Minibinder design against the Halobacterium intracellular proteinase inhibitor

Target sequence: MLDASVTASVVDGDLELAFTVRNTGDEPVECSFRDGQRVDAVAERDDDSERDADEVWRYGDGRLFSMALGTETIPTGGEATFDATWHDPDPGEYRVRVWLAATDADASAETRVSVA

Starting binder sequence: RSADEFRRLAVRRLRERLGMDDPHLDERLDFLGRIMLEVFDSDELAERFLEELIEYIKYRGLSSEALAGQPELVRAVAREWKARNQ

In silico complex, binder last:
């Protein structure tokens, strides 16, 4: 069983996301990936319920990754952390959702962040 | 092969295999020809990389603009691929 969390911080004008996946089960979890992408992420504005909540950013969109198939194994009681960066986002309030880009495992988390 | 010859090969393959009709494709792939020349030790290895890159472009639905906008990432991918296939 996988649990997930995400932290977001602004560093030098970039929004840095750290996504942590924890294996709370009693067996190792092996996650399979079709390329080098480990996570994907979206952001939408969190400032007006009457506005369309369209995504304003998608981490994996148009991005090149390693072409190698991948595997990440999370041992029992263990965890893994994966990073994503949103370069130079406009100031605003955002909801950010991050999820594991695995083909055979699910984990996701959401956080709210203010960019000044 | 020269960088121009690699670029022309890449342009031809992307047009034929993926149907790219970008009128600026030739100039957008200038960087790729240079990467293929600079990274790979043989024409054969460079051409194998190109074939796998084309399949990856198809898989991700990448545009010529996206490729041209990420030249350092393409270079890194080429070097990693070389290390795995050398």
């Amino acid at each position: 069983m996988l649990d997930a969390s995400v932290t977001a911080s602004v560093v030098d004008g970039d929004l840095e996301l750290a996504f942590t996946v924890r294996n709370t089960g009693d067996e190792p979890v092996e996650c399979s990936f079709r390329d080098g992408q480990r996570v994907d992420a979206v952001a939408e504005r969190d400032d007006d319920s009457e506005r369309d909540a369209d995504e304003v950013w998608r981490y994996g969109d148009g991005r090149l990754f390693s072409m190698a198939l991948g595997t990440e194994t999370i041992p029992t009681g263990g965890e893994a952390t994966f990073d994503a960066t949103w370069h130079d986002p406009d100031p605003g309030e955002y909801r950010v959702r991050v999820w594991l880009a695995a083909t055979d495992a699910d984990a996701s988390a959401e956080t709210r962040v203010s960019v000044a | 092969r020269s960088a121009d010859e690699f670029r022309r090969l890449a342009v031809r393959r992307l047009r034929e295999r993926l149907g790219m009709d970008d009128p600026h494709l030739d100039e957008r792939l200038d960087f790729l020809g240079r990467i293929m020349l600079e990274v790979f030790d043989s024409d054969e290895l460079a051409e194998r990389f190109l074939e796998e890159l084309i399949e990856y472009i198809k898989y991700r639905g990448l545009s010529s603009e996206a490729l041209a906008g990420q030249p350092e990432l393409v270079r890194a991918v080429a070097r990693e691929w070389k290390a795995r296939n050398q």

Every structure and effect described here was computed by a predictive model rather than measured.

Step 1. The mutation E52→M replaced a glutamate on helix 3 of the binder that only grazed target M67. It was predicted to impair binding severely, and the variant could not be placed reliably on the target. So slight a contact did not explain the loss. The starting design remained the incumbent, the best design so far and the basis for the next mutation.

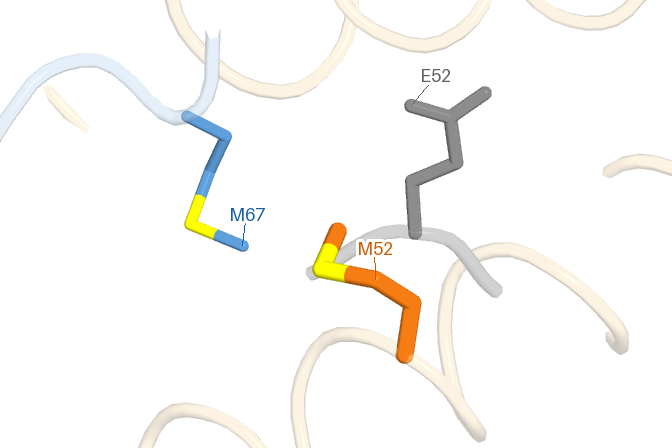
E52→M beside target M67, with the old side chain in gray, the new one in orange and the target in blue. Throughout, dashed lines are the polar contacts of just the one model drawn; only those that persist from model to model count as bonds in the text.

Step 2. Binder Y59, also on helix 3, lay against target R34 and was mutated Y59→K. The change was predicted to impair binding and was dropped. Lysine made no lasting contact with the target, possibly because it lacked a ring to rest on the arginine and carried the same positive charge.

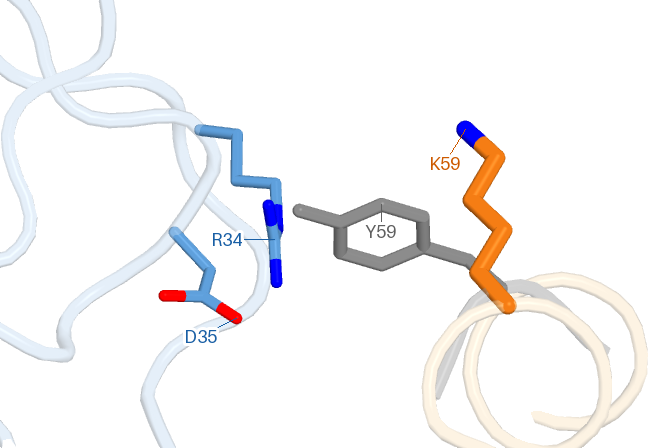
Y59→K with target R34 and D35.

Step 3. Y56→M altered a helix 3 tyrosine that packed against target D35, L64 and M67 and hydrogen-bonded to D35 and the F65 backbone. Binding was predicted to be greatly impaired, and the incumbent stood. No dependable bound arrangement emerged. Methionine is hydrophobic, but its flexible chain was probably a poor substitute for a broad, rigid ring.

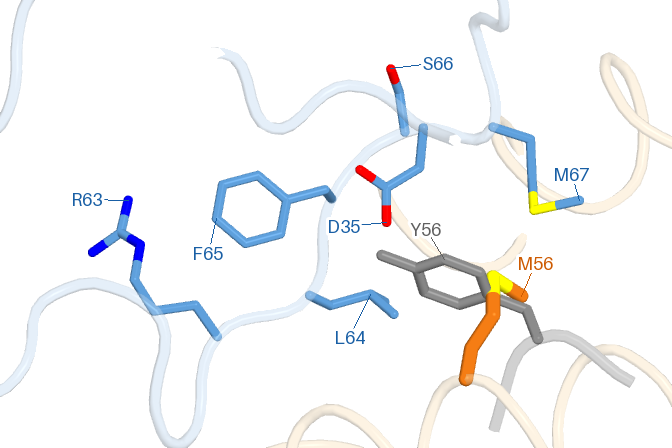
Y56→M with target D35 and R63 through M67.

Step 4. Y56→F removed only the hydroxyl of the same tyrosine, the group that bonded to target D35 and the F65 backbone. Predicted binding was essentially unchanged, so the incumbent kept its tyrosine. Phenylalanine lost the hydrogen bonds but packed against target D35, L64, F65 and M67. Taken with step 3, this suggested that the aromatic ring mattered more than the hydroxyl.

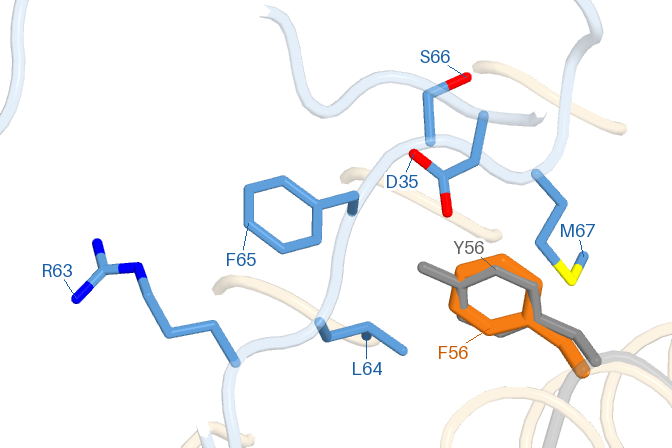
Y56→F with target D35 and R63 through M67.

Step 5. On binder helix 5, V77→I enlarged a valine that touched target L64 and M67. This was predicted to leave binding about the same and was not adopted. Isoleucine kept both contacts and reached target F65 as well. Meanwhile, target L64 gained a contact with binder L62 and lost those with binder Y56 and V74, so the extra bulk seemed merely to redistribute the packing.

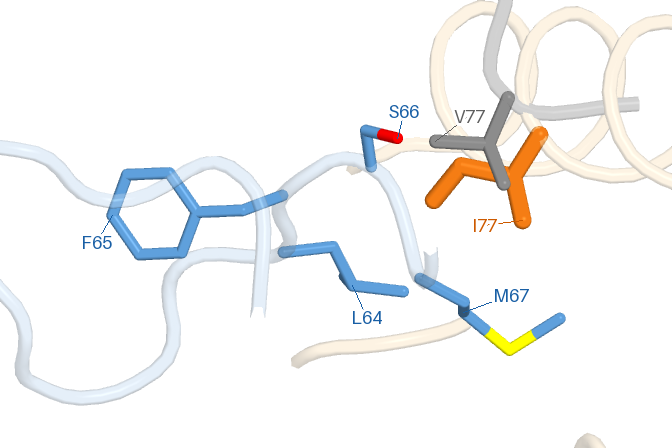
V77→I with target L64 through M67.

Step 6. L67→H put histidine in place of a leucine on binder helix 4 that just brushed target L64. The mutation was predicted to impair binding sharply and was discarded. The model found no convincing complex. Since the leucine hardly met the target, it may have supported the binder's own hydrophobic packing, which a polar ring would disturb.

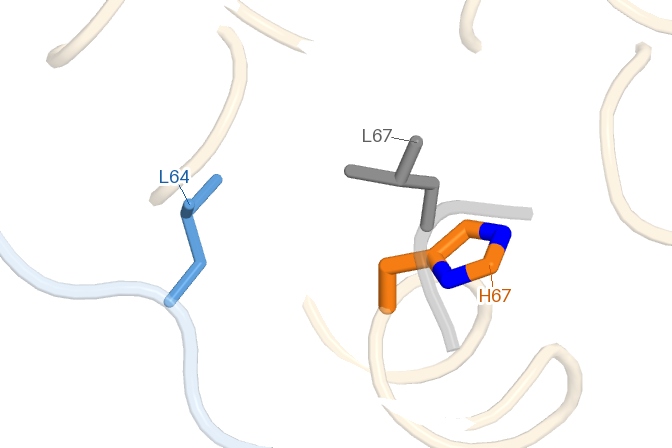
Binder L67→H with target L64.

Step 7. V77→A shortened the helix 5 valine that rested on target L64 and M67. Little change in binding was predicted, and the incumbent was retained. Alanine only skimmed those two residues, and binder V74 lost its contact with L64. With both a larger and a smaller side chain tolerated, an exact fit at position 77 appeared unimportant.

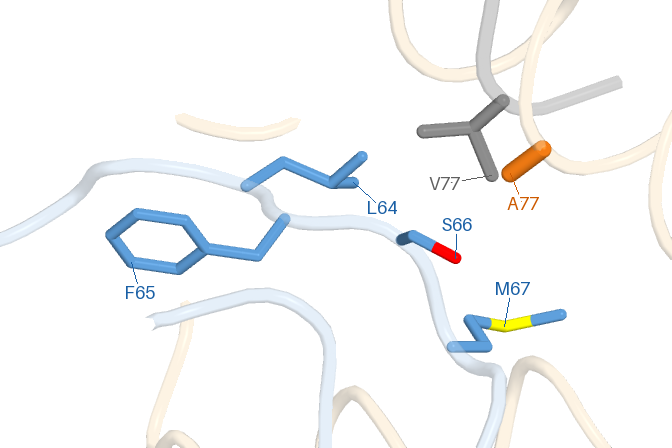
V77→A with target L64 through M67.

Step 8. Near the end of helix 5, R84→K exchanged an arginine lying against target A68 for another positive residue. It was predicted to impair binding, so arginine stayed. Lysine scarcely reached A68, which suggested that the length or flat end of arginine supplied something that charge alone did not.

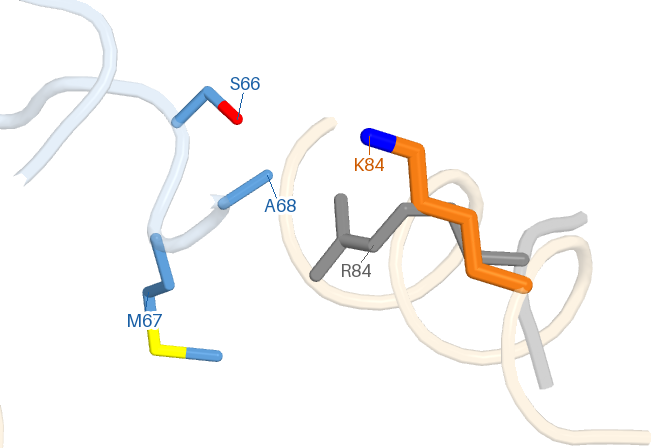
R84→K with target S66, M67 and A68.

Step 9. Binder L53, a helix 3 residue in marginal contact with target M67, was mutated L53→P. A large impairment of binding was predicted, and the mutation was rejected. The variant had no reliable position on the target. Proline lacks the backbone hydrogen-bond donor needed within a helix, and it probably distorted the one carrying binder Y56 and R60.

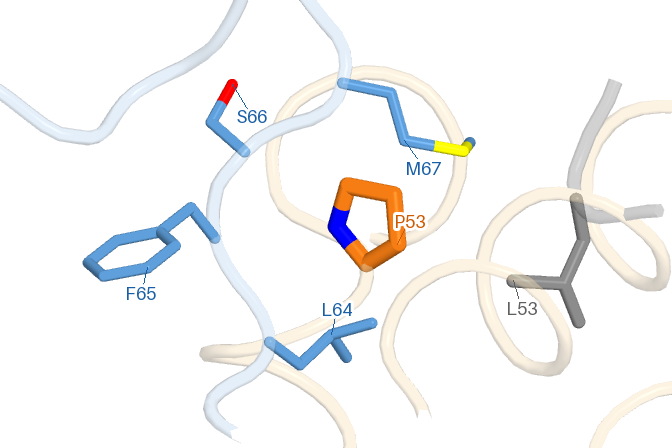
L53→P, with the variant overlaid on the incumbent's pose, beside target L64 through M67.

Step 10. F49→L replaced a helix 3 phenylalanine that packed against target M67. The substitution was predicted to impair binding and was not kept. Leucine made only glancing contact with M67. Aromatic rings pair well with methionine, and the smaller aliphatic side chain likely covered it less well.

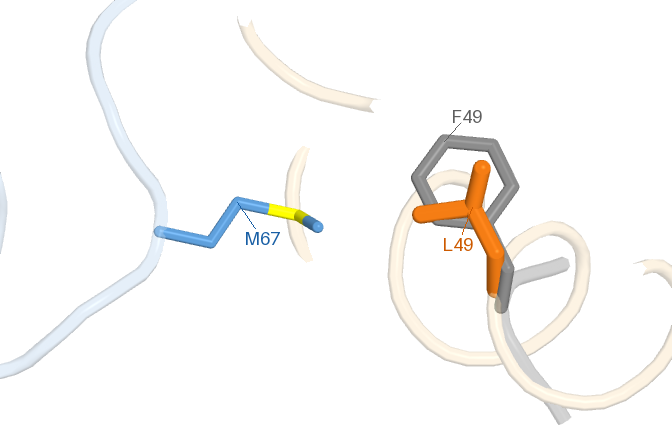
F49→L with target M67.

Step 11. L53→H placed a polar ring at the helix 3 position where leucine lightly touched target M67. Binding was predicted to be severely impaired, leaving the incumbent in place. No trustworthy complex was obtained. As neither histidine nor proline was tolerated, this leucine may have helped to hold the binder's helices together behind the interface.

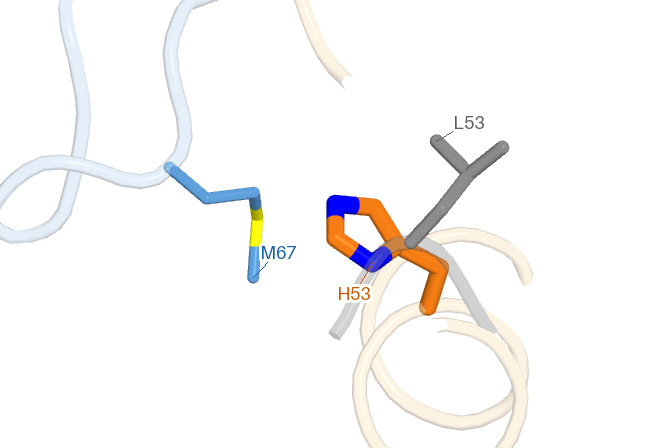
L53→H with target M67.

Step 12. In the binder loop after helix 3, L62→A trimmed a leucine that sat against target G62. This was predicted to impair binding and was set aside. Alanine touched target L64 instead. Binder Y56 gained packing with target F65, and binder R60 gained packing with target L64 and a hydrogen bond to the R63 backbone. However, binder Y59 left target R34, while target G62 lost its packing with binder A66 and its backbone bond to binder Q70. The small side chain apparently let the interface settle into a less favorable arrangement.

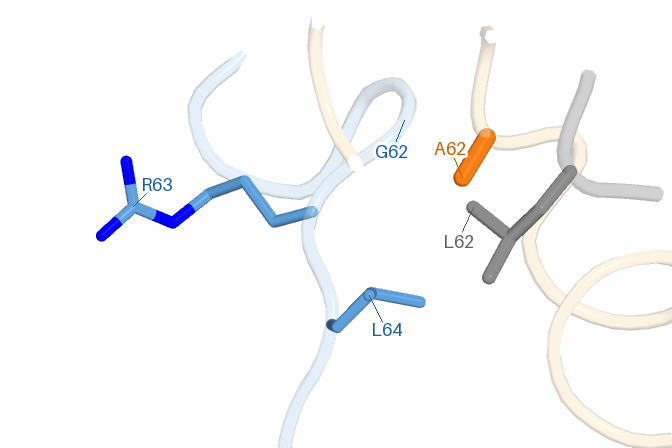
Binder L62→A with target G62, R63 and L64.

Step 13. Y56→E introduced an acid where the helix 3 tyrosine met target D35, L64, M67 and the F65 backbone. The mutation was predicted to impair binding drastically and was discarded. The binder could no longer be positioned with confidence. Glutamate removed the ring and would probably have put a negative charge among hydrophobic residues and next to the acidic D35.

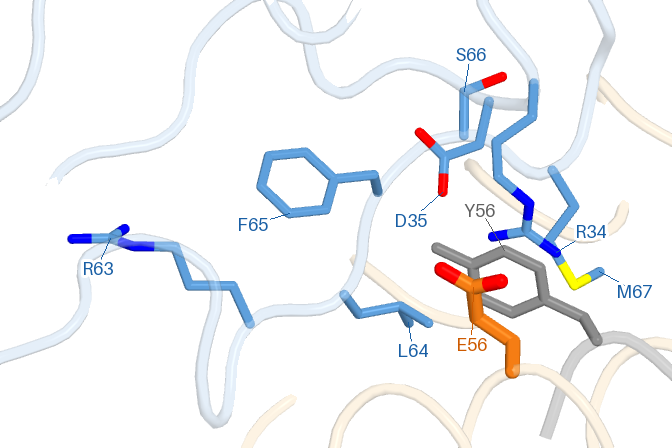
Y56→E with target R34, D35 and R63 through M67.

Step 14. E80→R reversed the charge of a helix 5 glutamate that hydrogen-bonded to target S66. Predicted binding was greatly impaired, and the incumbent held. The model gave no clear bound arrangement. Arginine's side chain cannot accept a hydrogen bond as glutamate's does, though its size or charge could also have been responsible.

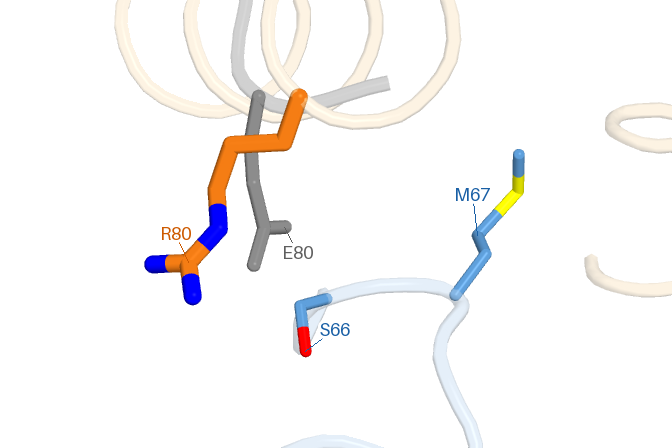
E80→R with target S66 and M67.

Step 15. L62→V gave the binder loop a shorter, β-branched residue in place of the leucine touching target G62. It was predicted to impair binding and was not carried forward. Valine still met G62, but binder Q70 lost its hydrogen bond to the target L64 backbone. Like alanine, valine may have been too small to preserve the fit around Q70.

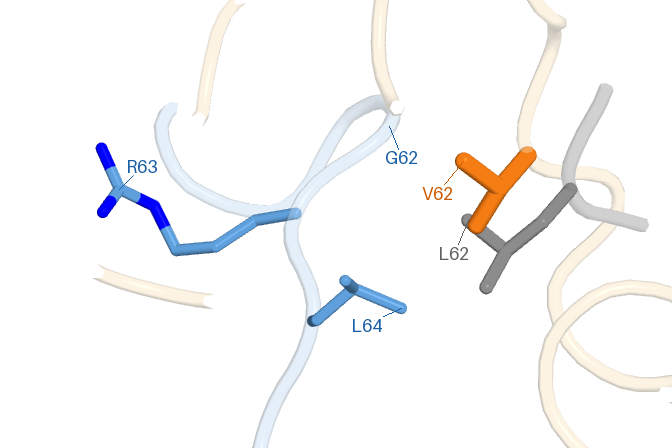
Binder L62→V with target G62, R63 and L64.

Step 16. L62→I swapped the same loop leucine, which lay against target G62, for its β-branched isomer. The mutation was predicted to improve binding, and this variant became the incumbent. Isoleucine packed against both target G62 and L64, and binder Q70 kept its backbone bonds, although binder L73 drew away from L64. Isoleucine seemed to combine the bulk that alanine and valine lacked with a shape that fitted better than leucine's.

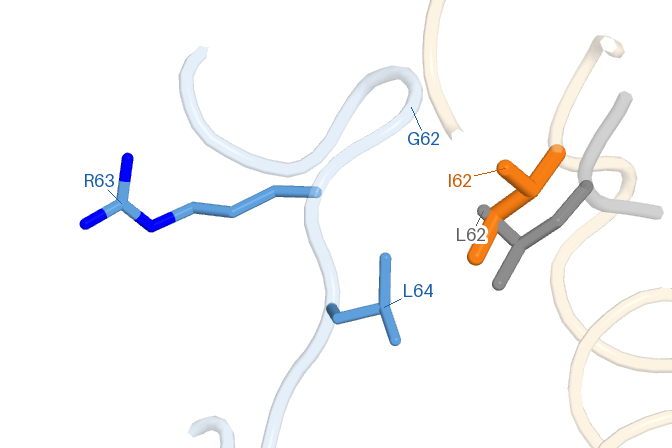
Binder L62→I with target G62, R63 and L64.

Step 17. In the incumbent carrying I62, L73→P replaced a helix 5 leucine that now only grazed target L64. Binding was predicted to improve, and the mutation was kept. Proline packed against L64, restoring a contact weakened in step 16. Unlike position 53, position 73 lay near the start of its helix, where proline is more easily accommodated, so its ring probably added packing without breaking the helix.

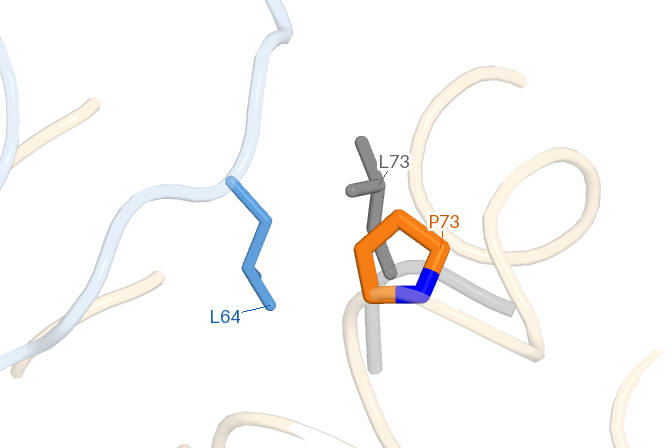
L73→P with target L64.

The best design carried L62→I and L73→P. It was predicted to bind far better than the starting design, and its interface was modelled with confidence.

Final binder sequence: RSADEFRRLAVRRLRERLGMDDPHLDERLDFLGRIMLEVFDSDELAERFLEELIEYIKYRGISSEALAGQPEPVRAVAREWKARNQ

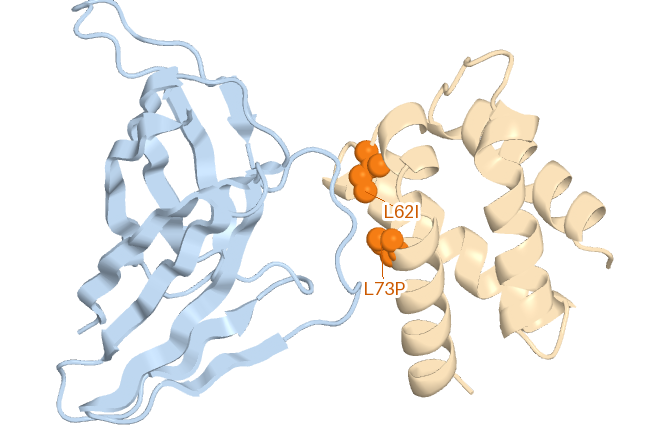
The whole final complex, with the target in pale blue, the binder in pale orange and the side chains changed by L62→I and L73→P as orange spheres.

The predictions favored a binder that surrounded the target's loop residues L64 and M67 with nonpolar side chains. Binder position 56 needed an aromatic ring, with tyrosine and phenylalanine about equal. Phenylalanine was preferred to leucine at 49, where it joined binder W81 against M67. Around L64, isoleucine was the best residue tried at 62 and proline outperformed leucine at 73, while 77 accepted alanine, valine or isoleucine.

Polar contacts bordered this patch. Binder R60 formed a salt bridge with target D35 and hydrogen bonds to target Q37 and the G60 backbone, and binder Q70 bonded to the target backbone at G62 and L64, though neither binder residue was mutated. The predictions also favored glutamate over arginine at 80, facing target S66, and arginine over lysine at 84. Tyrosine did better than lysine at 59, although it was not among the final contacts.

The changes to avoid, by these predictions, were loss of the ring at 49 or 56, smaller side chains at 62, proline in the middle of helix 3 and histidine in place of binder L53 or L67. Those two leucines and binder E52 hardly touched the target, yet every mutation tried at them was predicted to impair binding severely.